A minibinder against a cyclophilin TM1367-like domain

We began with a helical minibinder of 66 residues, resting its second and third helices and the loop between them on the strands and loops of its target, a cyclophilin TM1367-like domain-containing protein from Pseudomonadota. Nothing here was measured: every structure and every effect was a prediction.

Target sequence: MRKLKISVGKVHLEVELLDTPTADAIYAAAPFESRAATWDGEVYFTIPVKAEREADARAVVELGELAYRVEGEAVVIAFAPTPASVGDEIRLAAPENIWAKGPVEPHAMLKIEPGELVKVEPVSA

Starting binder sequence: QSRKEIVEEIYEAAKKYAEEKAKETGDYAKAEKVIKNMENLRKQAIQGIGFKPFPFLIERLAPLLN

Co-folded model of the target and the binder:
Amino acid sequence: MRKLKISVGKVHLEVELLDTPTADAIYAAAPFESRAATWDGEVYFTIPVKAEREADARAVVELGELAYRVEGEAVVIAFAPTPASVGDEIRLAAPENIWAKGPVEPHAMLKIEPGELVKVEPVSA
Amino acid sequence: QSRKEIVEEIYEAAKKYAEEKAKETGDYAKAEKVIKNMENLRKQAIQGIGFKPFPFLIERLAPLLN
């Protein structure tokens, strides 16, 4: 079971990778750094990975699922309703590749400021 | 064309669209929310934060006004 540690400023998250082409590419690229961006209900950051949209990409996600936004080559951590959401669903701007799951805590995510340093690192088995 | 010029051009076009849609529908509160979200994205993208997905995200916000 492959794991990555994602740090965004003071927030640390250990995620378990799914068995997908996007997950494979992100794991192979780690370690890398980025800078956090935000909008309502999302923290996202560009990564050095190009991946194609997968057939099972989803727009509505569960809390704790991590996405890869094909349009902008970014990891997306959606943790609350976004501008695209209907009701209390967590909805991405478009269907995107789900590649990992982790213990995303909304209160911690809300505290992340734009520009905070992101580190993505392998976790030894 | 610089990153800042690209960001401003996209933002201004989208803001204009949102303001025109508000006039057509009468829903100024909805347009204000969308413009506020676009402004936050603009501020980040001008600094190079979230620049790659910025055009896409702006493009997706505009249809929410319909």

The binder's L41, L57 and L61 gathered around target W39, while P53 and F56 lay against the patch formed by target Y44, R69 and their neighbours. Binder Q44 hydrogen-bonded to the backbone of target T38, and binder K52 formed a salt bridge with target E73. Every substitution was made in the binder, on the best design so far, which we call the baseline.

1. The first mutant was P53L/R60Q, both in helix 3. The proline had touched target Y44 and G72, and the arginine target A93. Grafting the pair onto the baseline loosened its predicted grip. L53 additionally reached target R69 and A74, and Q60 stayed on target A93. Binder Q44 gained a hydrogen bond to target T38 but left target A37, while binder I49 picked up target P114. Broader contact had not helped, though this pair alone could not tell us which substitution was responsible.

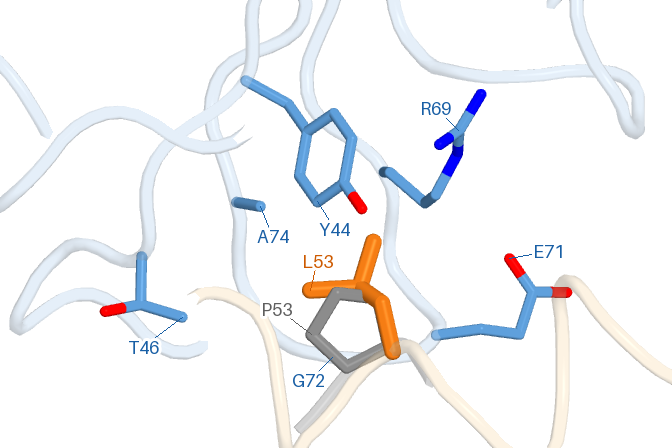
P53L beside target Y44, R69, G72 and A74, with the old side chain in gray, the new one in orange and target residues in blue. In every panel, a dashed line is a polar contact in that particular model; a bond that most other predictions lack is treated as absent in the text.

2. Next came P53I alone, replacing the proline on target Y44 and G72 with a branched side chain. The modelled hold became looser. I53 kept both partners, but again binder Q44 left target A37 and binder I49 gained target P114. Perhaps the compact, rigid proline seated helix 3 in a way that a bulkier residue disturbed.

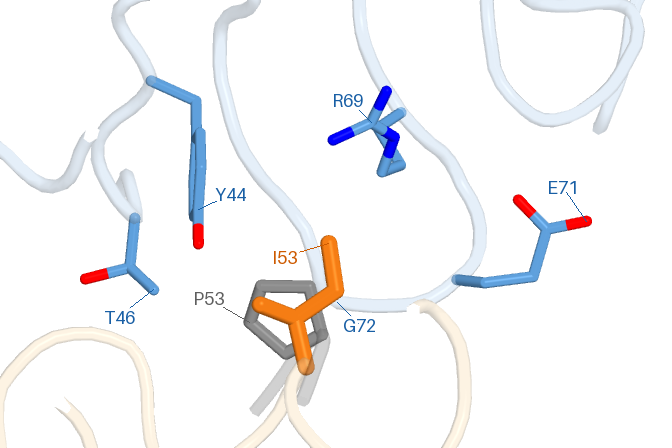
P53I with target Y44, T46, R69, E71 and G72.

3. R60K kept the positive charge on a side chain that leaned against target A93. Set against the baseline, this mutant was superior in predicted binding, and it became the new baseline. K60 touched the same alanine, so the contacts did not explain the gain. The slimmer lysine may simply have fitted more easily there.

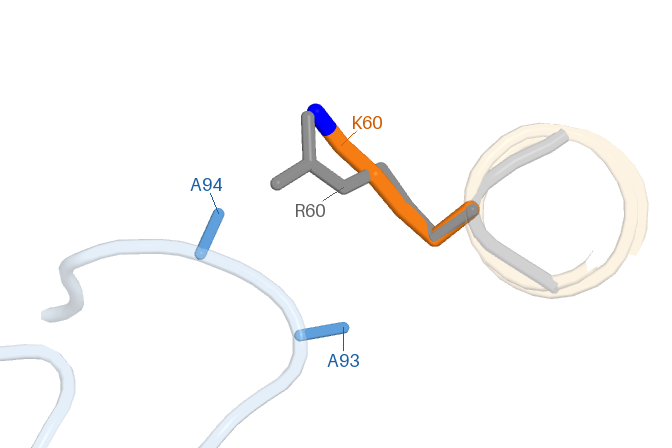
R60K next to target A93 and A94.

4. Q44Y/L64W introduced two aromatic rings. In helix 2, Q44 had touched target A37 and P114 and bonded to the backbone of target T38; in helix 3, L64 had rested on target P83. Versus the baseline, computed binding was much weaker. The pose shifted, and the new tyrosine kept only target P114. W64 reached target W39 and P83, bonding to the latter's backbone, but binder L61 lost both residues. The tryptophan may have displaced that leucine, and the missing glutamine bond may have added to the cost.

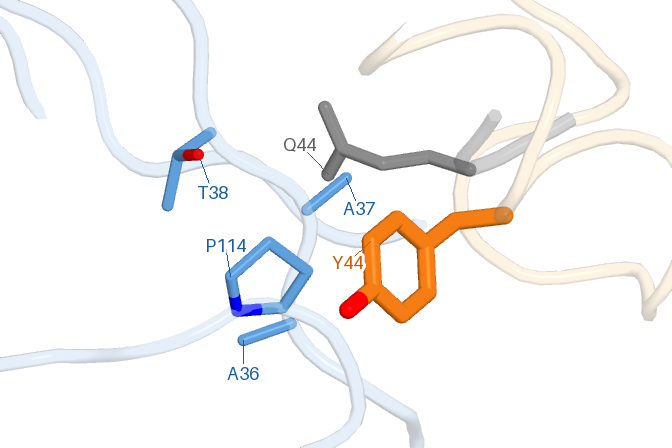
Q44Y among target A36, A37, T38 and P114.

5. In L41N/F56V, the helix 2 leucine had lain on target W39, and the helix 3 phenylalanine had spanned target R69, E71, A93 and A94. Relative to the baseline, predicted binding deteriorated sharply. No reliable pose emerged. Asparagine is a poor greasy partner for tryptophan, and valine cannot span what a phenyl ring does, so either could have been the cause.

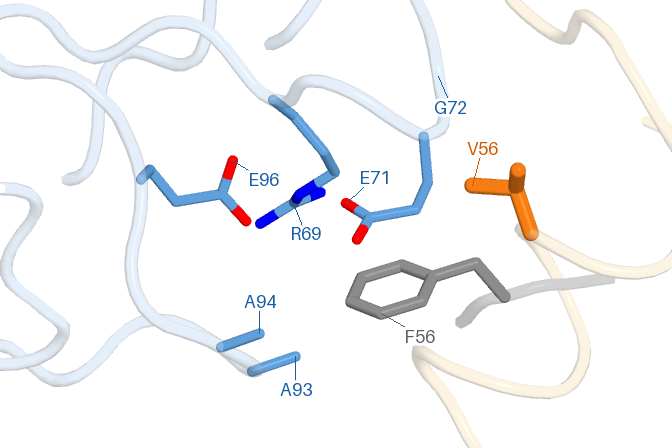
F56V with target R69, E71, A93 and A94.

6. N37Q/K60R lengthened a helix 2 residue that only grazed target W39, D40 and P83, and restored arginine beside target A93. Adding these to the baseline greatly loosened its predicted grip. Q37 settled on target W39, and R60 retained target A93. The return to arginine undid an earlier gain, but the size of the drop suggested that the glutamine was also unhelpful, for reasons the contacts did not show.

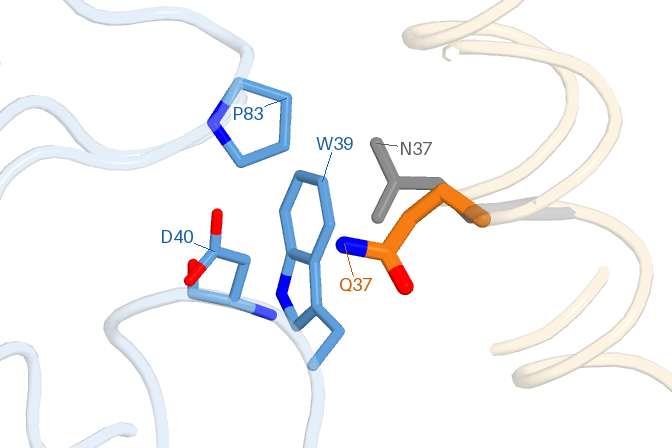
N37Q near target W39, D40 and P83.

7. Q44R/I49R replaced the glutamine bonded to target T38 and the loop isoleucine that touched target A37 and G115. The effect on the modelled hold was to make it far looser. The binder no longer had a dependable placement. Two long, charged side chains probably suited this patch of small residues poorly, particularly with target R35 nearby.

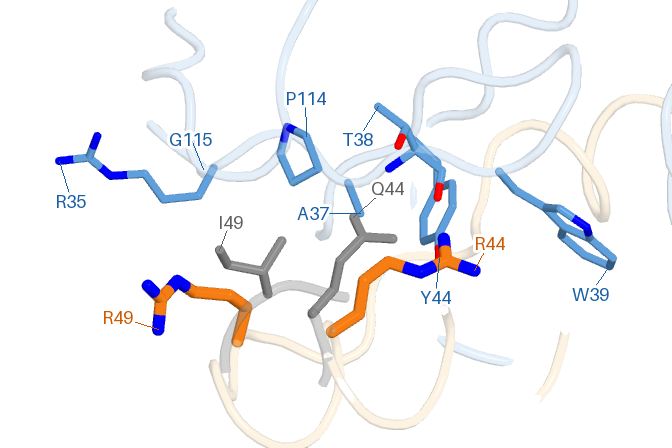
Q44R/I49R laid onto the baseline's pose, with target R35, A37, T38, P114 and G115.

8. Q44K/I49V revisited the same two residues, which shared target A37, this time with lysine and valine. Compared with the baseline, the mutant's predicted binding was greatly inferior. Its pose was uncertain. Lysine may have been unable to reproduce the glutamine's backbone bond, and valine offered less surface than isoleucine, but the two effects could not be separated.

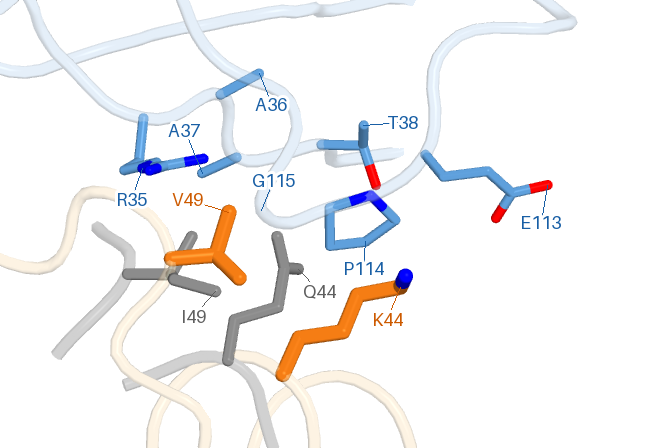
Q44K/I49V laid onto the baseline's pose, with target A37, T38, P114 and G115.

9. F56A/L64I altered the ring lying across target R69, E71, A93 and A94, along with the leucine on target P83. Against the baseline, computed binding came out far weaker. No convincing complex formed. Removing the ring presumably left a broad patch uncovered, although isoleucine, which branches close to the backbone, may also have suited the helix less well.

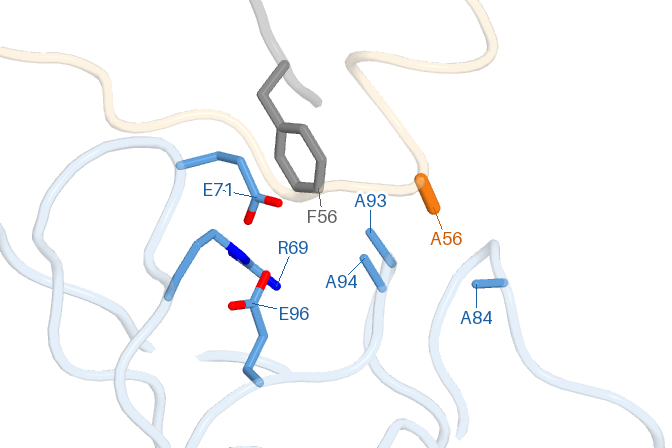
F56A laid onto the baseline's pose, with target R69, E71, A93 and A94.

10. N37L/Q44E changed the asparagine skimming target W39, D40 and P83, and the glutamine bonded to target T38. Predicted binding fell far below the baseline's. We had no trustworthy pose to inspect. Glutamate has nearly the shape of glutamine but cannot ordinarily donate a hydrogen bond, which could have mattered at the target's backbone. A leucine beside the charged target D40 was another possible liability.

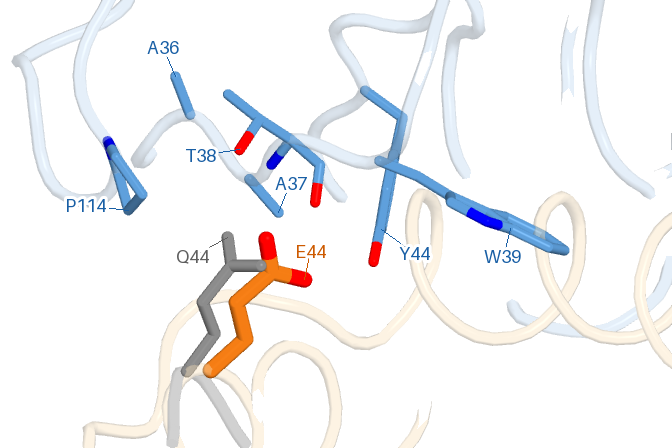
Q44E laid onto the baseline's pose, with target A37, T38, W39 and P114.

11. L61A shortened a single helix 3 leucine, the one touching target W39 and P83. Putting it into the baseline loosened the predicted grip drastically. The mutant could not be placed with any certainty. Here the loss belonged to one substitution, and alanine was most likely too short to fill the space between the two target rings.

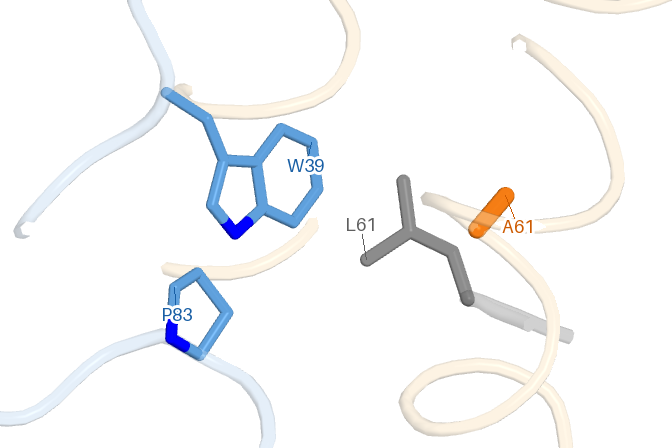
L61A with target W39 and P83.

12. L61I kept the size of that leucine on target W39 and P83 but moved its branch point. The modelled hold was much looser. I61 still touched target W39 but no longer reached target P83. Together with the alanine result, this suggested that the position needed leucine's shape and reach, and that being hydrophobic was not enough.

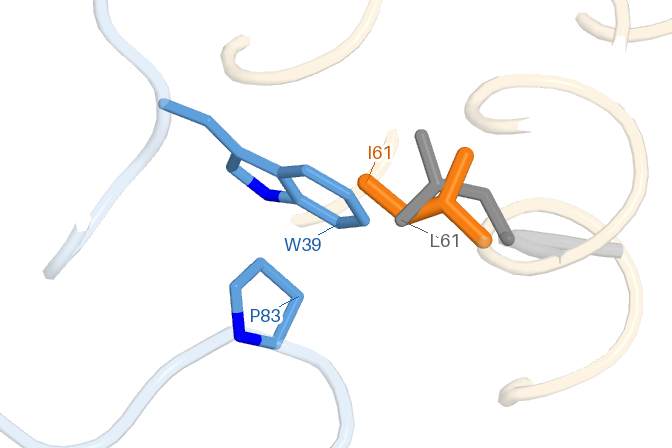
L61I with target W39 and P83.

13. N37H/I49L changed the asparagine at the fringe of target W39, D40 and P83, and the loop isoleucine on target A37 and G115. Set beside the baseline, this mutant proved superior in predicted binding, and both substitutions were carried forward. H37 lay against target D40 and P83, while L49 traded target A37 for P114 and kept G115. Binder L61 lost its contact with target P83. A polar ring may have suited the aspartate and proline, and leucine may have fitted the target's loop better, but neither could be credited alone.

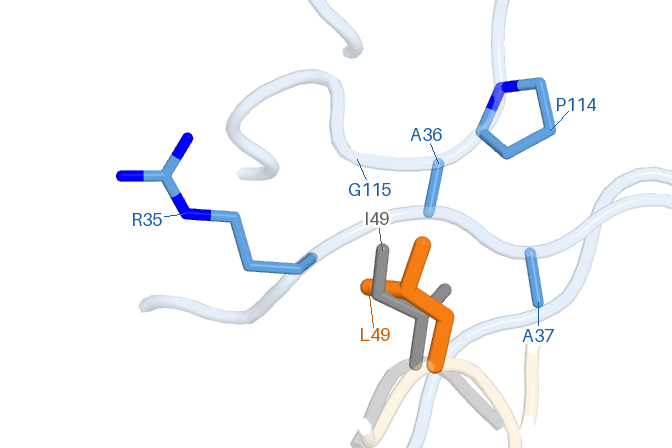
I49L with target A37, P114 and G115.

14. L64N put a polar side chain of similar size in place of the leucine on target P83. Versus the new baseline, computed binding was far weaker. The binder found no well-defined position. Asparagine may have removed hydrophobic cover at the end of helix 3, or destabilized the helix itself.

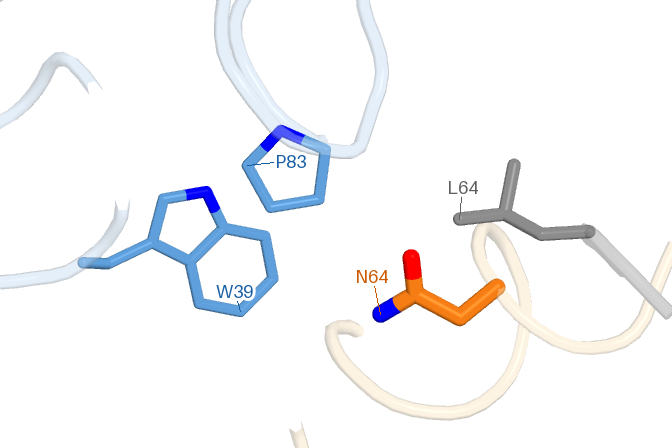
L64N laid onto the baseline's pose, with target W39 and P83.

15. In N40R/K52Y, the helix 2 asparagine had only brushed target T38 and W39, whereas the helix 3 lysine had touched target G72 and paired with target E73. Relative to the baseline, predicted binding deteriorated severely. There was no credible pose. Tyrosine could not preserve the salt bridge, which was one plausible cause; crowding by the arginine was another.

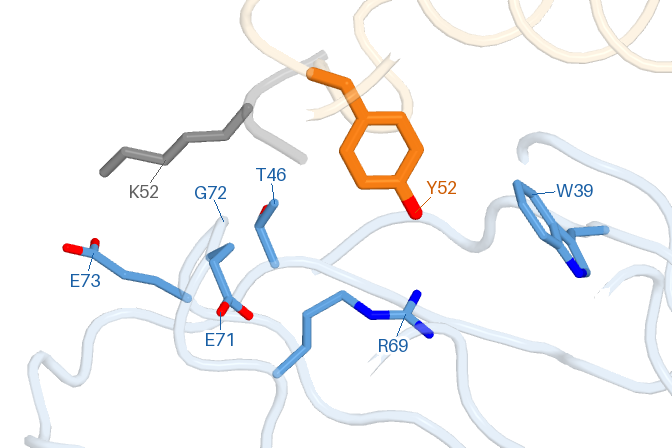
K52Y laid onto the baseline's pose, with target E71, G72 and E73.

16. P63L replaced a helix 3 proline that had no lasting contact with the target. Grafting it onto the baseline improved the predicted grip, and we kept it. L63 made no steady contact either, and binder L64 actually came away from target P83, so new contacts did not account for the gain. Proline lacks the backbone hydrogen that helices use for bonding, and leucine may have steadied the end of this one.

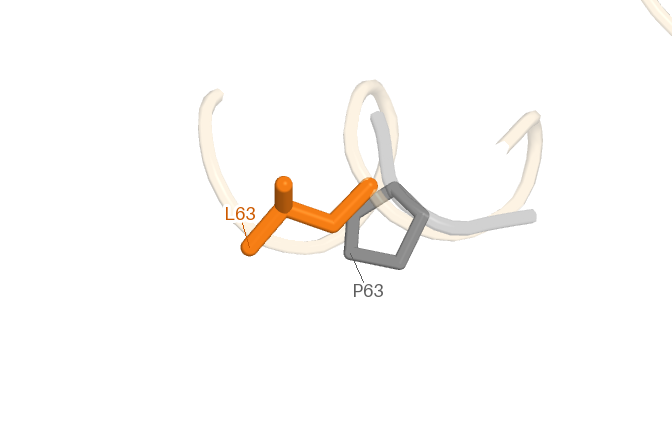
P63L, with no target residue close enough to be drawn.

17. P53L now returned by itself, again replacing the proline on target Y44 and G72. The modelled hold was looser than the baseline's. As before, L53 extended to target R69 and A74. This time the loss was the leucine's alone, supporting the idea that proline's compactness or rigidity counted for more than extra reach.

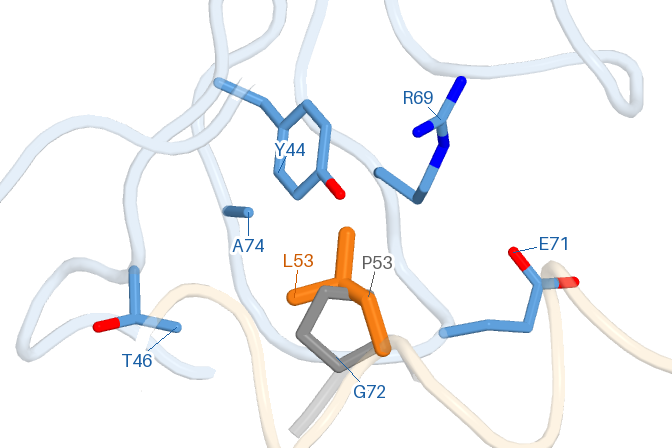
P53L with target Y44, R69, G72 and A74.

18. P53W put the largest side chain at that same site against target Y44 and G72. Set against the baseline, its predicted binding was far inferior. W53 kept both partners and added target F45, T46 and A74, while binder L64 regained target P83. The bulkiest replacement at position 53 had fared worst, as we would expect if there was little room to spare.

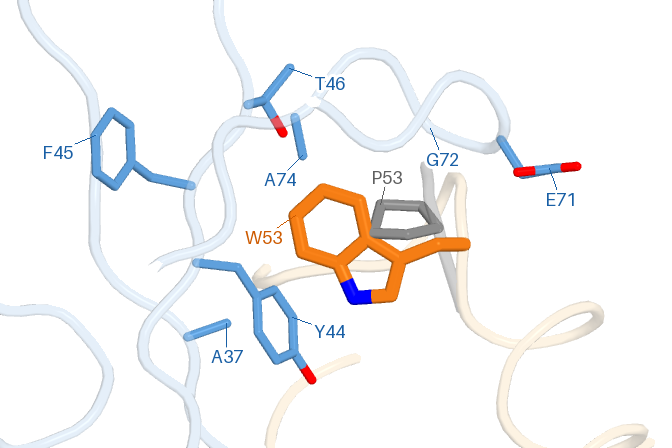
P53W with target Y44, F45, T46, G72 and A74.

The best design overall was therefore N37H/I49L/R60K/P63L. It was predicted to bind far better than the start, with a confidently modelled interface in which binder L61 again touched both target W39 and P83.

Final binder sequence: QSRKEIVEEIYEAAKKYAEEKAKETGDYAKAEKVIKHMENLRKQAIQGLGFKPFPFLIEKLALLLN

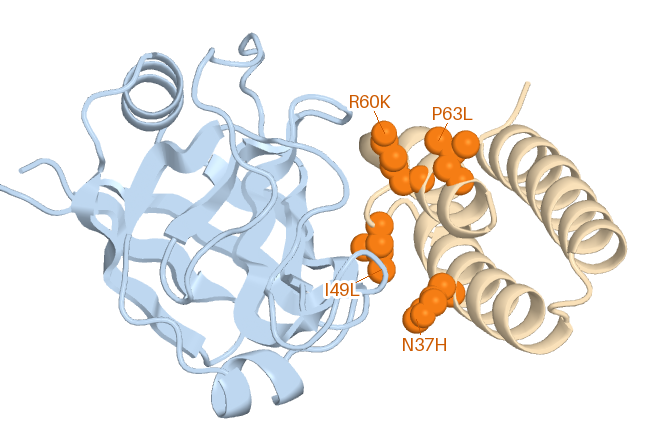
The whole final complex, with the target in pale blue, the binder in pale orange and the side chains that differ from the start as orange spheres.

So what did this target want? The predictions favored a hydrophobic cluster around target W39, made of binder L41, L57 and L61. The evidence was clearest for leucine at 61, while L57 was never varied. They also favored keeping F56 across target R69, E71, A93 and A94, Q44 bonded to the backbone of target T38, and K52 paired with target E73, although these three, like L41, were only changed alongside other residues.

At the edges, the predictions favored the combination of binder H37 near target D40 and P83 with binder L49 against target P114 and G115, and lysine over arginine at binder position 60. In helix 3 they favored proline at 53 but leucine at 63, and keeping L64 even though it ended without a steady target contact.

What they disfavored was extra bulk at binder position 53, a shorter or differently branched residue at 61, asparagine at 64, and every pair that removed Q44 or F56. Touching more of the target was no guarantee of better predicted binding, and two of the gains came with no new contact from the substituted residue.